The target is a phage virion morphogenesis protein from Magnetococcales, or possibly one domain of it.

Target: MTETIEIKIDDQEAATYLQKLRDATFNLLPTMEKLAGAMKEAVERNFAAGGRPEWHPLSRAYLKQKKAMGFGDKILIRTGKLSSSITESFGRDYAQVGTNLEYAAIHQFGGDITIPPHRREVYFHLDRRSGEVGTKFVKKAKSNFAQEVNHPGGRITMPARPYLQLAVSDLETIRSIIQQAITNPS

Starting minibinder: MSEEERRREEERRRREERHRNFMKLIAEAISILKYMLKKGITREQLKEFITYFITEMGLLALIQPVPREELFDYLDEFSEEVLAELRQ

Predicted starting complex, target first:
Amino acid sequence: MTETIEIKIDDQEAATYLQKLRDATFNLLPTMEKLAGAMKEAVERNFAAGGRPEWHPLSRAYLKQKKAMGFGDKILIRTGKLSSSITESFGRDYAQVGTNLEYAAIHQFGGDITIPPHRREVYFHLDRRSGEVGTKFVKKAKSNFAQEVNHPGGRITMPARPYLQLAVSDLETIRSIIQQAITNPS
Amino acid sequence: MSEEERRREEERRRREERHRNFMKLIAEAISILKYMLKKGITREQLKEFITYFITEMGLLALIQPVPREELFDYLDEFSEEVLAELRQ
């Protein structure tokens, strides 16, 4: 007769361990601070990497098209402002990260932006001899000629660039923080 | 439909979704525990199992914010089911 060696687990010991870990889940304010920081860092990594997984890249042609519609520079400026506006908060039973910028939702989920027809100034260098305007736009300070143009407006589809998102590596970091807190309560 | 009614309906839908997700996690954990018990496990393996799944419930609670009392109910349910399996 072959006998197996069985390590018997006392169900009272398991009950005590379950209770210990349960109780640890509600004494977590310092842990919530760490979790909020880890979540903010994850969002910052999304911006730094251009998405995880990578967002649809802004091609040179796409940026040129959007710049011609008056939005190219605004997209980059709004992304920078959005990235710098991410704040974390935490309390006894929550950790969260977010932003109050009015255009945050369109970056997260995508959508359409309507640009009404409008007027703008463009700046050139005028050739004094020929009276011809150069084909190159110049900065206002370097120009000797300004022309007002009518922009017809249009519709811009903004692809989603989800920044409030956790990658697998972020989840592993967060999981480790939670596990340390419940196994090593203060 | 008033805004208050819309708000209450959305809250009910979120609560139902949380409940499904936590109960699914518990069911998956117990299915694994049953398999581990059939294979024979050590004390340390049982503690690792318990730690892993309470950690996963904590992660789920962070992703889908849950009232503290509701989280305790799920932890208690997990604990009761684990103990029931050990006592068979």

All structures and effects on binding described here are a model's predictions, presumably reasonable but not measured.

Would K47->W in the binder's second helix help or hurt the interaction with the target?

Result: It is predicted to hurt. K47 forms a salt bridge with target E13 and rests against Y17. Tryptophan touches both and adds target A14, but it has no charge, and the extra packing apparently cannot replace the ion pair. The starting design remains the template, the best design so far, on which each candidate is built.

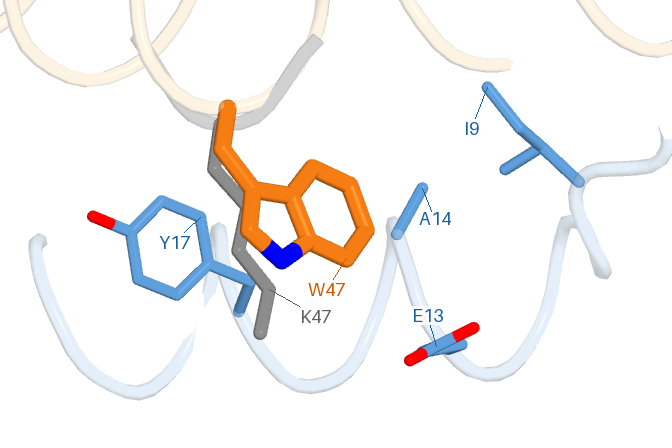
K47->W near target I9, E13, A14 and Y17, with the old side chain gray, the new one orange and target residues blue. The close-ups each come from a single predicted structure, whose polar contacts are dashed; the text follows the consensus of the predictions, so the two can differ.

Does the F72->Y candidate, altered in the third helix, outperform the template at binding?

Result: No, they are predicted to perform alike, so F72 stays. Either ring lies against target R22 and F26, and the added hydroxyl finds no hydrogen-bond partner on the target. Binder L75 loses contact with target T25 at no evident cost.

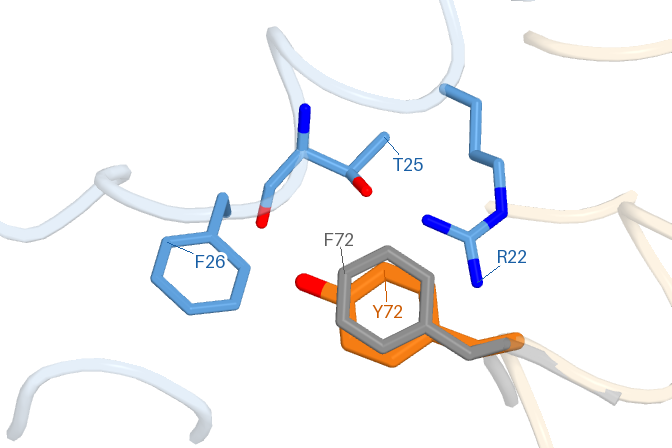
F72->Y beside target R22, T25 and F26.

Would a candidate with R43->K and S79->F outcompete the template for the target?

Result: No, it is expected to lose badly. In the second helix, lysine loses arginine's salt bridge to target E13. In the third, phenylalanine keeps serine's contact with target L18 and reaches R22. The binder shifts, and its K47 also loses the bridge to E13. Lost charge pairing or added bulk could be responsible.

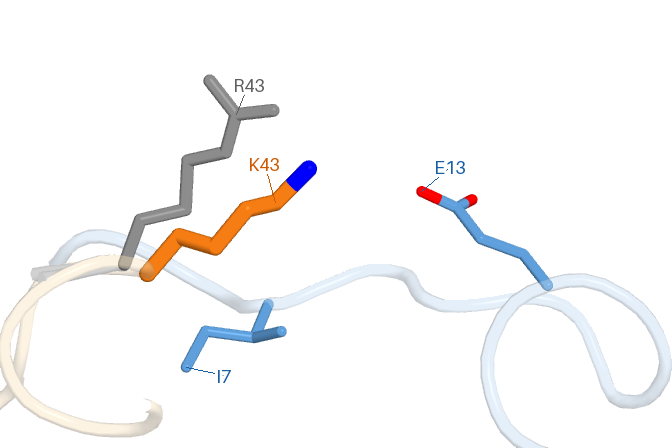
R43->K near target I7 and E13, with the old binder laid onto the new pose.

Would R68->I, in the third helix, help or hurt?

Result: Neither, really, by prediction, and R68 stays. Arginine donates a hydrogen bond to the backbone of target F26 but sits near the like-charged target R92. Isoleucine only grazes target T25, L28 and D93. Losing the bond and relieving the repulsion may cancel out.

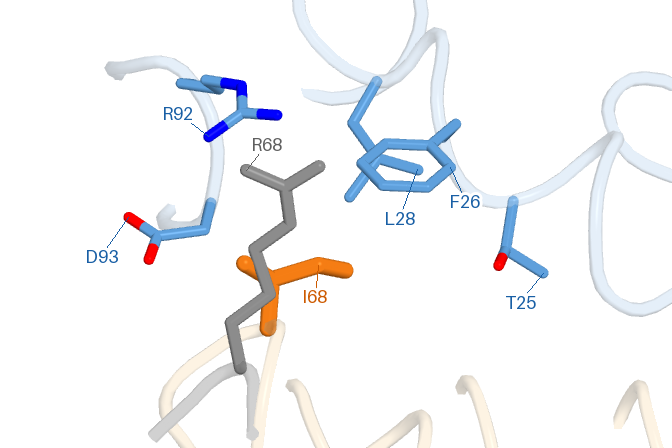
R68->I among target T25, F26, L28, R92 and D93.

Does the I54->R candidate outperform the template?

Result: No, its predicted binding is far worse. I54, in the second helix, nestles against target L21 and I182. With arginine the model cannot place the binder reliably, plausibly because burying a charge among these nonpolar residues is costly.

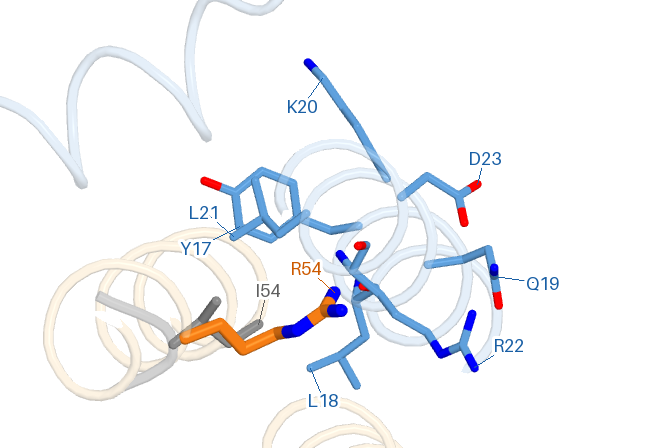
I54->R laid onto the earlier pose, beside target residues Y17 through D23.

Would the T55->Y candidate outcompete the template?

Result: No, it is predicted to lose by a wide margin. T55 fits against R175, I178 and Q179 on a target helix. The candidate has no dependable binding arrangement, which suggests that the ring is too large for this spot.

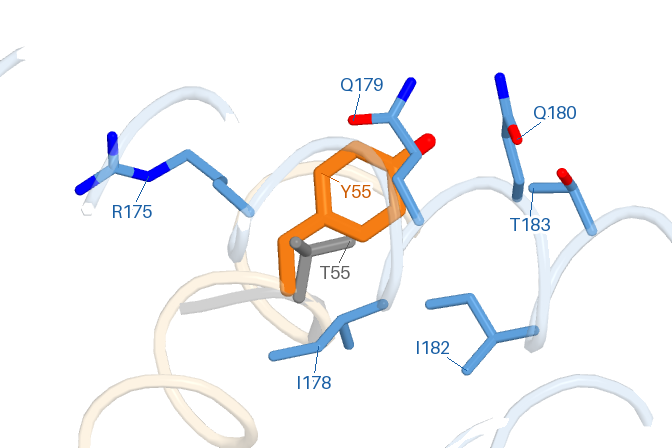
T55->Y laid onto the earlier pose, near target R175, I178, Q179 and I182.

Would I54->L help or hurt the interaction?

Result: It hurts in the model. Leucine keeps the contact with target L21 but misses I182, and binder L75 loses its packing against target R22 and T25. The two side chains are isomers, so shape seems to matter here as well as hydrophobicity.

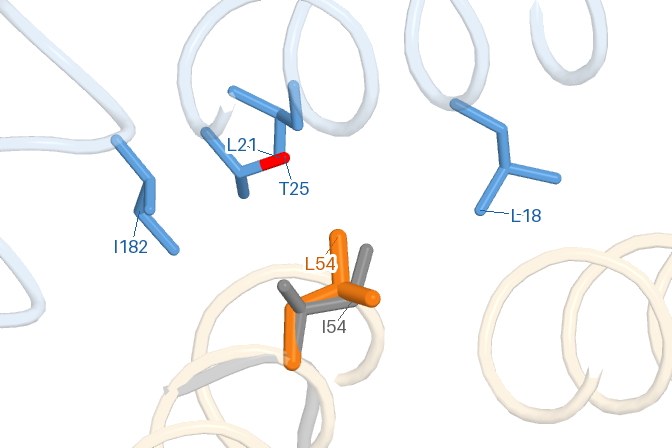
I54->L among target L18, L21, T25 and I182.

Does a candidate with I54->W and F72->I outperform the template?

Result: Yes, it is predicted to bind better, and it becomes the template. W54 retains target L21 and I182, adds L18 and R22, and hydrogen-bonds to T25. I72 keeps target F26 but gives up R22. Elsewhere, binder R68 gains target D93 and binder L86 gains target D11, while K47 loses its salt bridge and L75 its packing. The indole, a broad surface with a hydrogen-bond donor, is a plausible source of the gain, but the two substitutions cannot be credited separately.

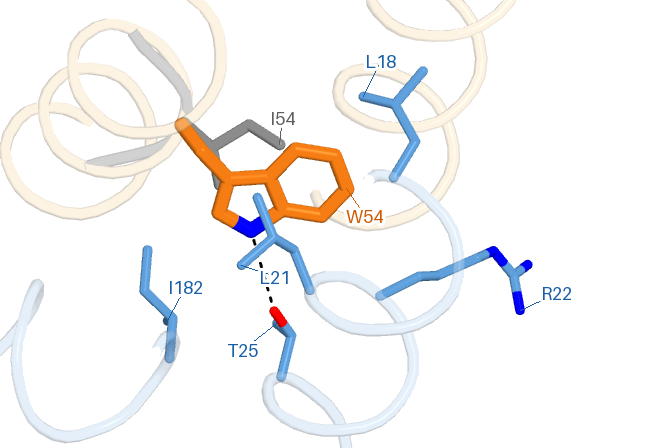
I54->W among target L18, L21, R22, T25 and I182.

Would a candidate with R43->D and T55->V outcompete this new template?

Result: No, it is expected to fall far behind, and its position on the target is uncertain. Aspartate puts a negative charge where R43 pairs with target E13. Valine preserves threonine's shape beside target R175, I178 and Q179 but removes the hydroxyl. Either change could do the damage.

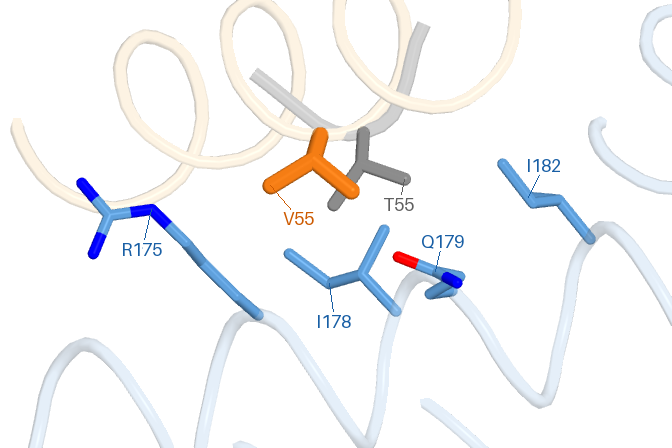
T55->V laid onto the earlier pose, near target R175, I178, Q179 and I182.

Would W54->L together with P67->N help or hurt?

Result: The pair is predicted to hurt greatly. Of tryptophan's target partners, leucine keeps only L21, and the hydrogen bond to T25 disappears, although binder L75 regains contact there. Binder position 67 lies in a loop and makes no lasting target contact with either residue. Losing the indole is the likelier cause, but replacing proline may also loosen the loop.

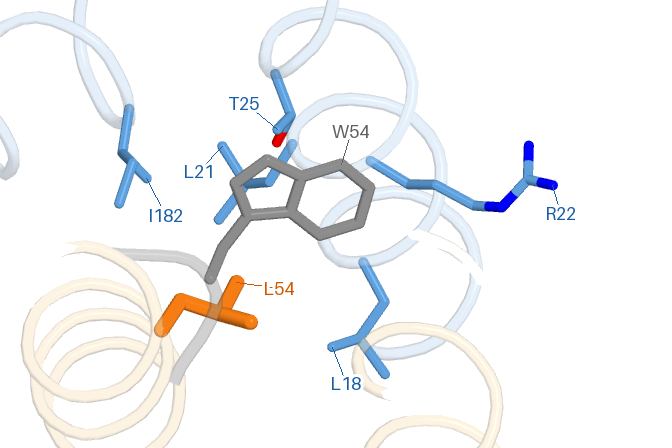
W54->L among target L18, L21, R22, T25 and I182.

Does a candidate with T55->S and L83->H outperform the template?

Result: No, it underperforms severely in the model, which finds no convincing complex. Serine removes a methyl group beside target R175, I178 and Q179. Histidine brings a polar ring to where L83, in the third helix, covers target A14, A15 and L18. Both could weaken nonpolar packing, in unknown shares.

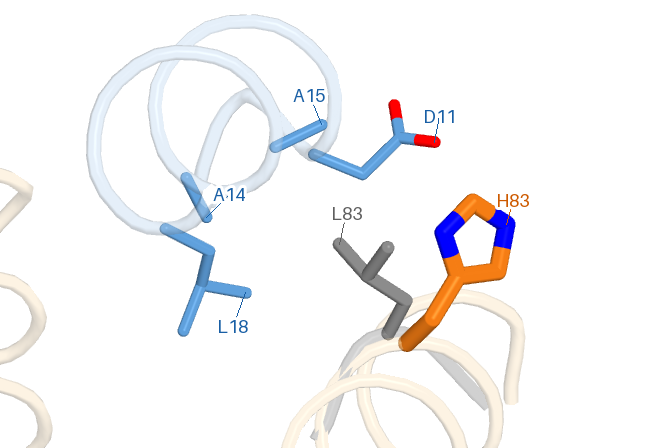
L83->H laid onto the earlier pose, near target D11, A14, A15 and L18.

Would the L75->A candidate outcompete the template?

Result: No, it is predicted to lose heavily, with no reliable placement on the target. In this template L75 only brushes target T25, so its interface contacts do not explain the loss. Its bulk may instead support the binder's own helices.

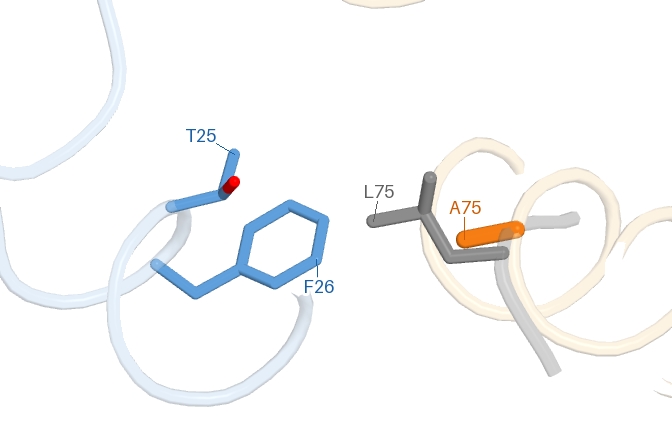
L75->A beside target T25 and F26.

Would L75->I help or hurt?

Result: Neither, really, as predicted binding is about the same, and L75 stays. Isoleucine lightly touches target R22 and T25, and binder L86 picks up target I9. Set beside the alanine result, this suggests that position 75 needs nonpolar bulk more than a particular branching.

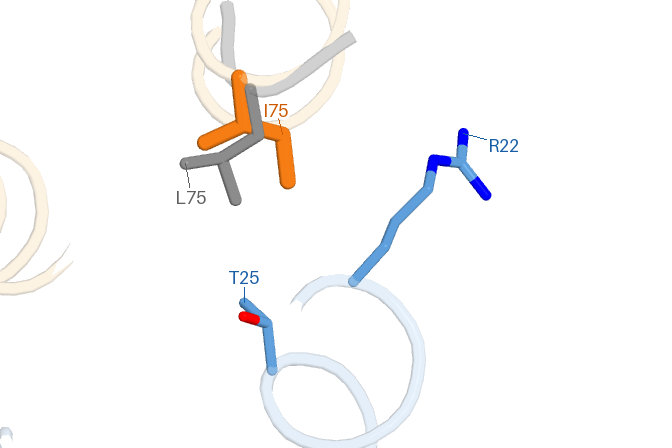
L75->I beside target R22 and T25.

Does a candidate with I50->G and F78->M outperform the template?

Result: No, its computed binding is much poorer, and no clear docking emerges. Glycine removes the side chain lying against target Y17 and L18 and may destabilize the second helix. Methionine replaces a rigid ring against target L18 with a flexible chain. Both disturb the same nonpolar patch, so neither can be blamed alone.

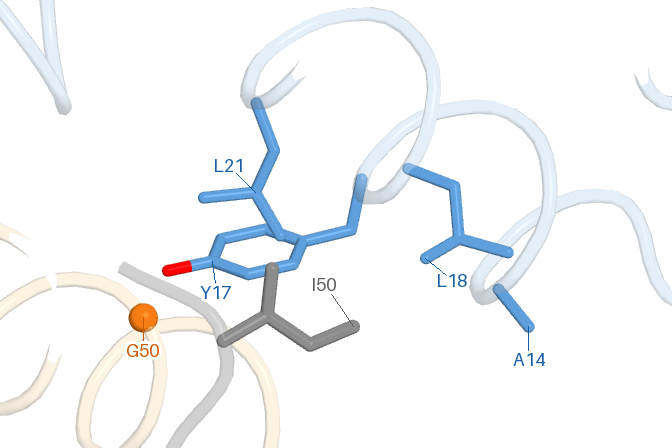
I50->G near target A14, Y17, L18 and L21.

Would the L62->N candidate outcompete the template?

Result: No, it is expected to fare far worse. L62, in the second helix, sits among target L35, M39, A95 and I174, whose side chains offer an amide little in exchange for shedding water. That mismatch probably explains why the model cannot settle on a bound position.

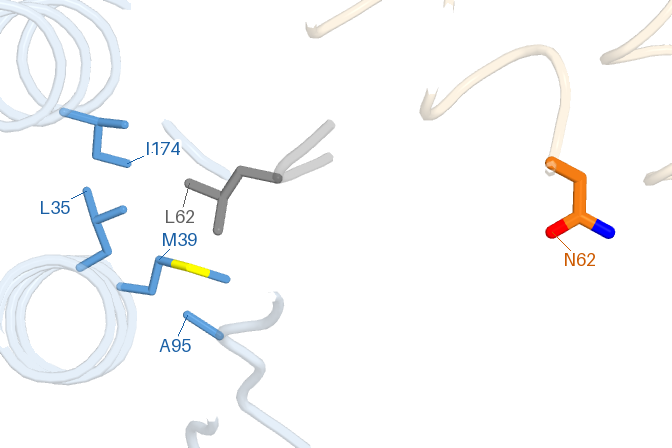
L62->N laid onto the earlier pose, among target L35, M39, A95 and I174.

Would G58->I help or hurt the interaction?

Result: It is predicted to help, and the substitution is kept. Glycine scarcely reaches target I178, whereas isoleucine packs against both I178 and L28. It likely fills a nonpolar gap and may steady the second helix. Nearby, binder R68 trades target F26 for T25 and L28, binder I72 gains target R22, and binder L62 loses target M39.

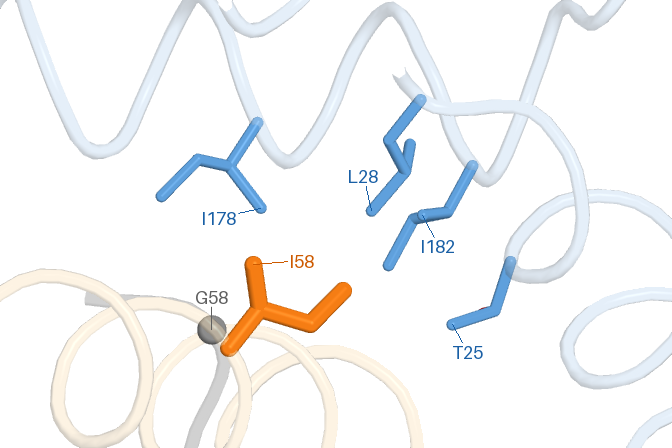
G58->I among target T25, L28, I178 and I182.

The best design overall carries I54->W, G58->I and F72->I, and it is predicted to bind far better than the start.

Final sequence: MSEEERRREEERRRREERHRNFMKLIAEAISILKYMLKKGITREQLKEFITYFWTEMILLALIQPVPREELIDYLDEFSEEVLAELRQ

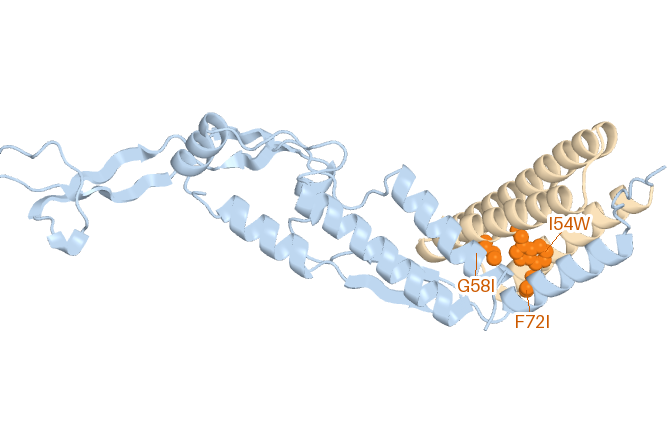
The final complex, with the target pale blue, the binder pale orange and the substituted side chains as orange spheres.

For this target, the predictions favor a well-filled nonpolar face on the binder's second helix. It has tryptophan at 54 spanning target L18, L21 and I182 and bonding to T25, isoleucine at 58 against target L28 and I178, and leucine at 62 against target L35 and A95. Binder I50, T55 and L83 also appear worth keeping, though that evidence comes mostly from paired substitutions. Position 75 prefers a bulky aliphatic residue, while 68 and 72 seem more tolerant. Around this core, binder R43, E56, D76 and R87 pair with the opposite charges of target E13, R175, R22 and D11, respectively. The predictions disfavor arginine or leucine at 54, a large ring at 55, a polar amide at 62, alanine at 75, and replacing the positive residues that face target E13.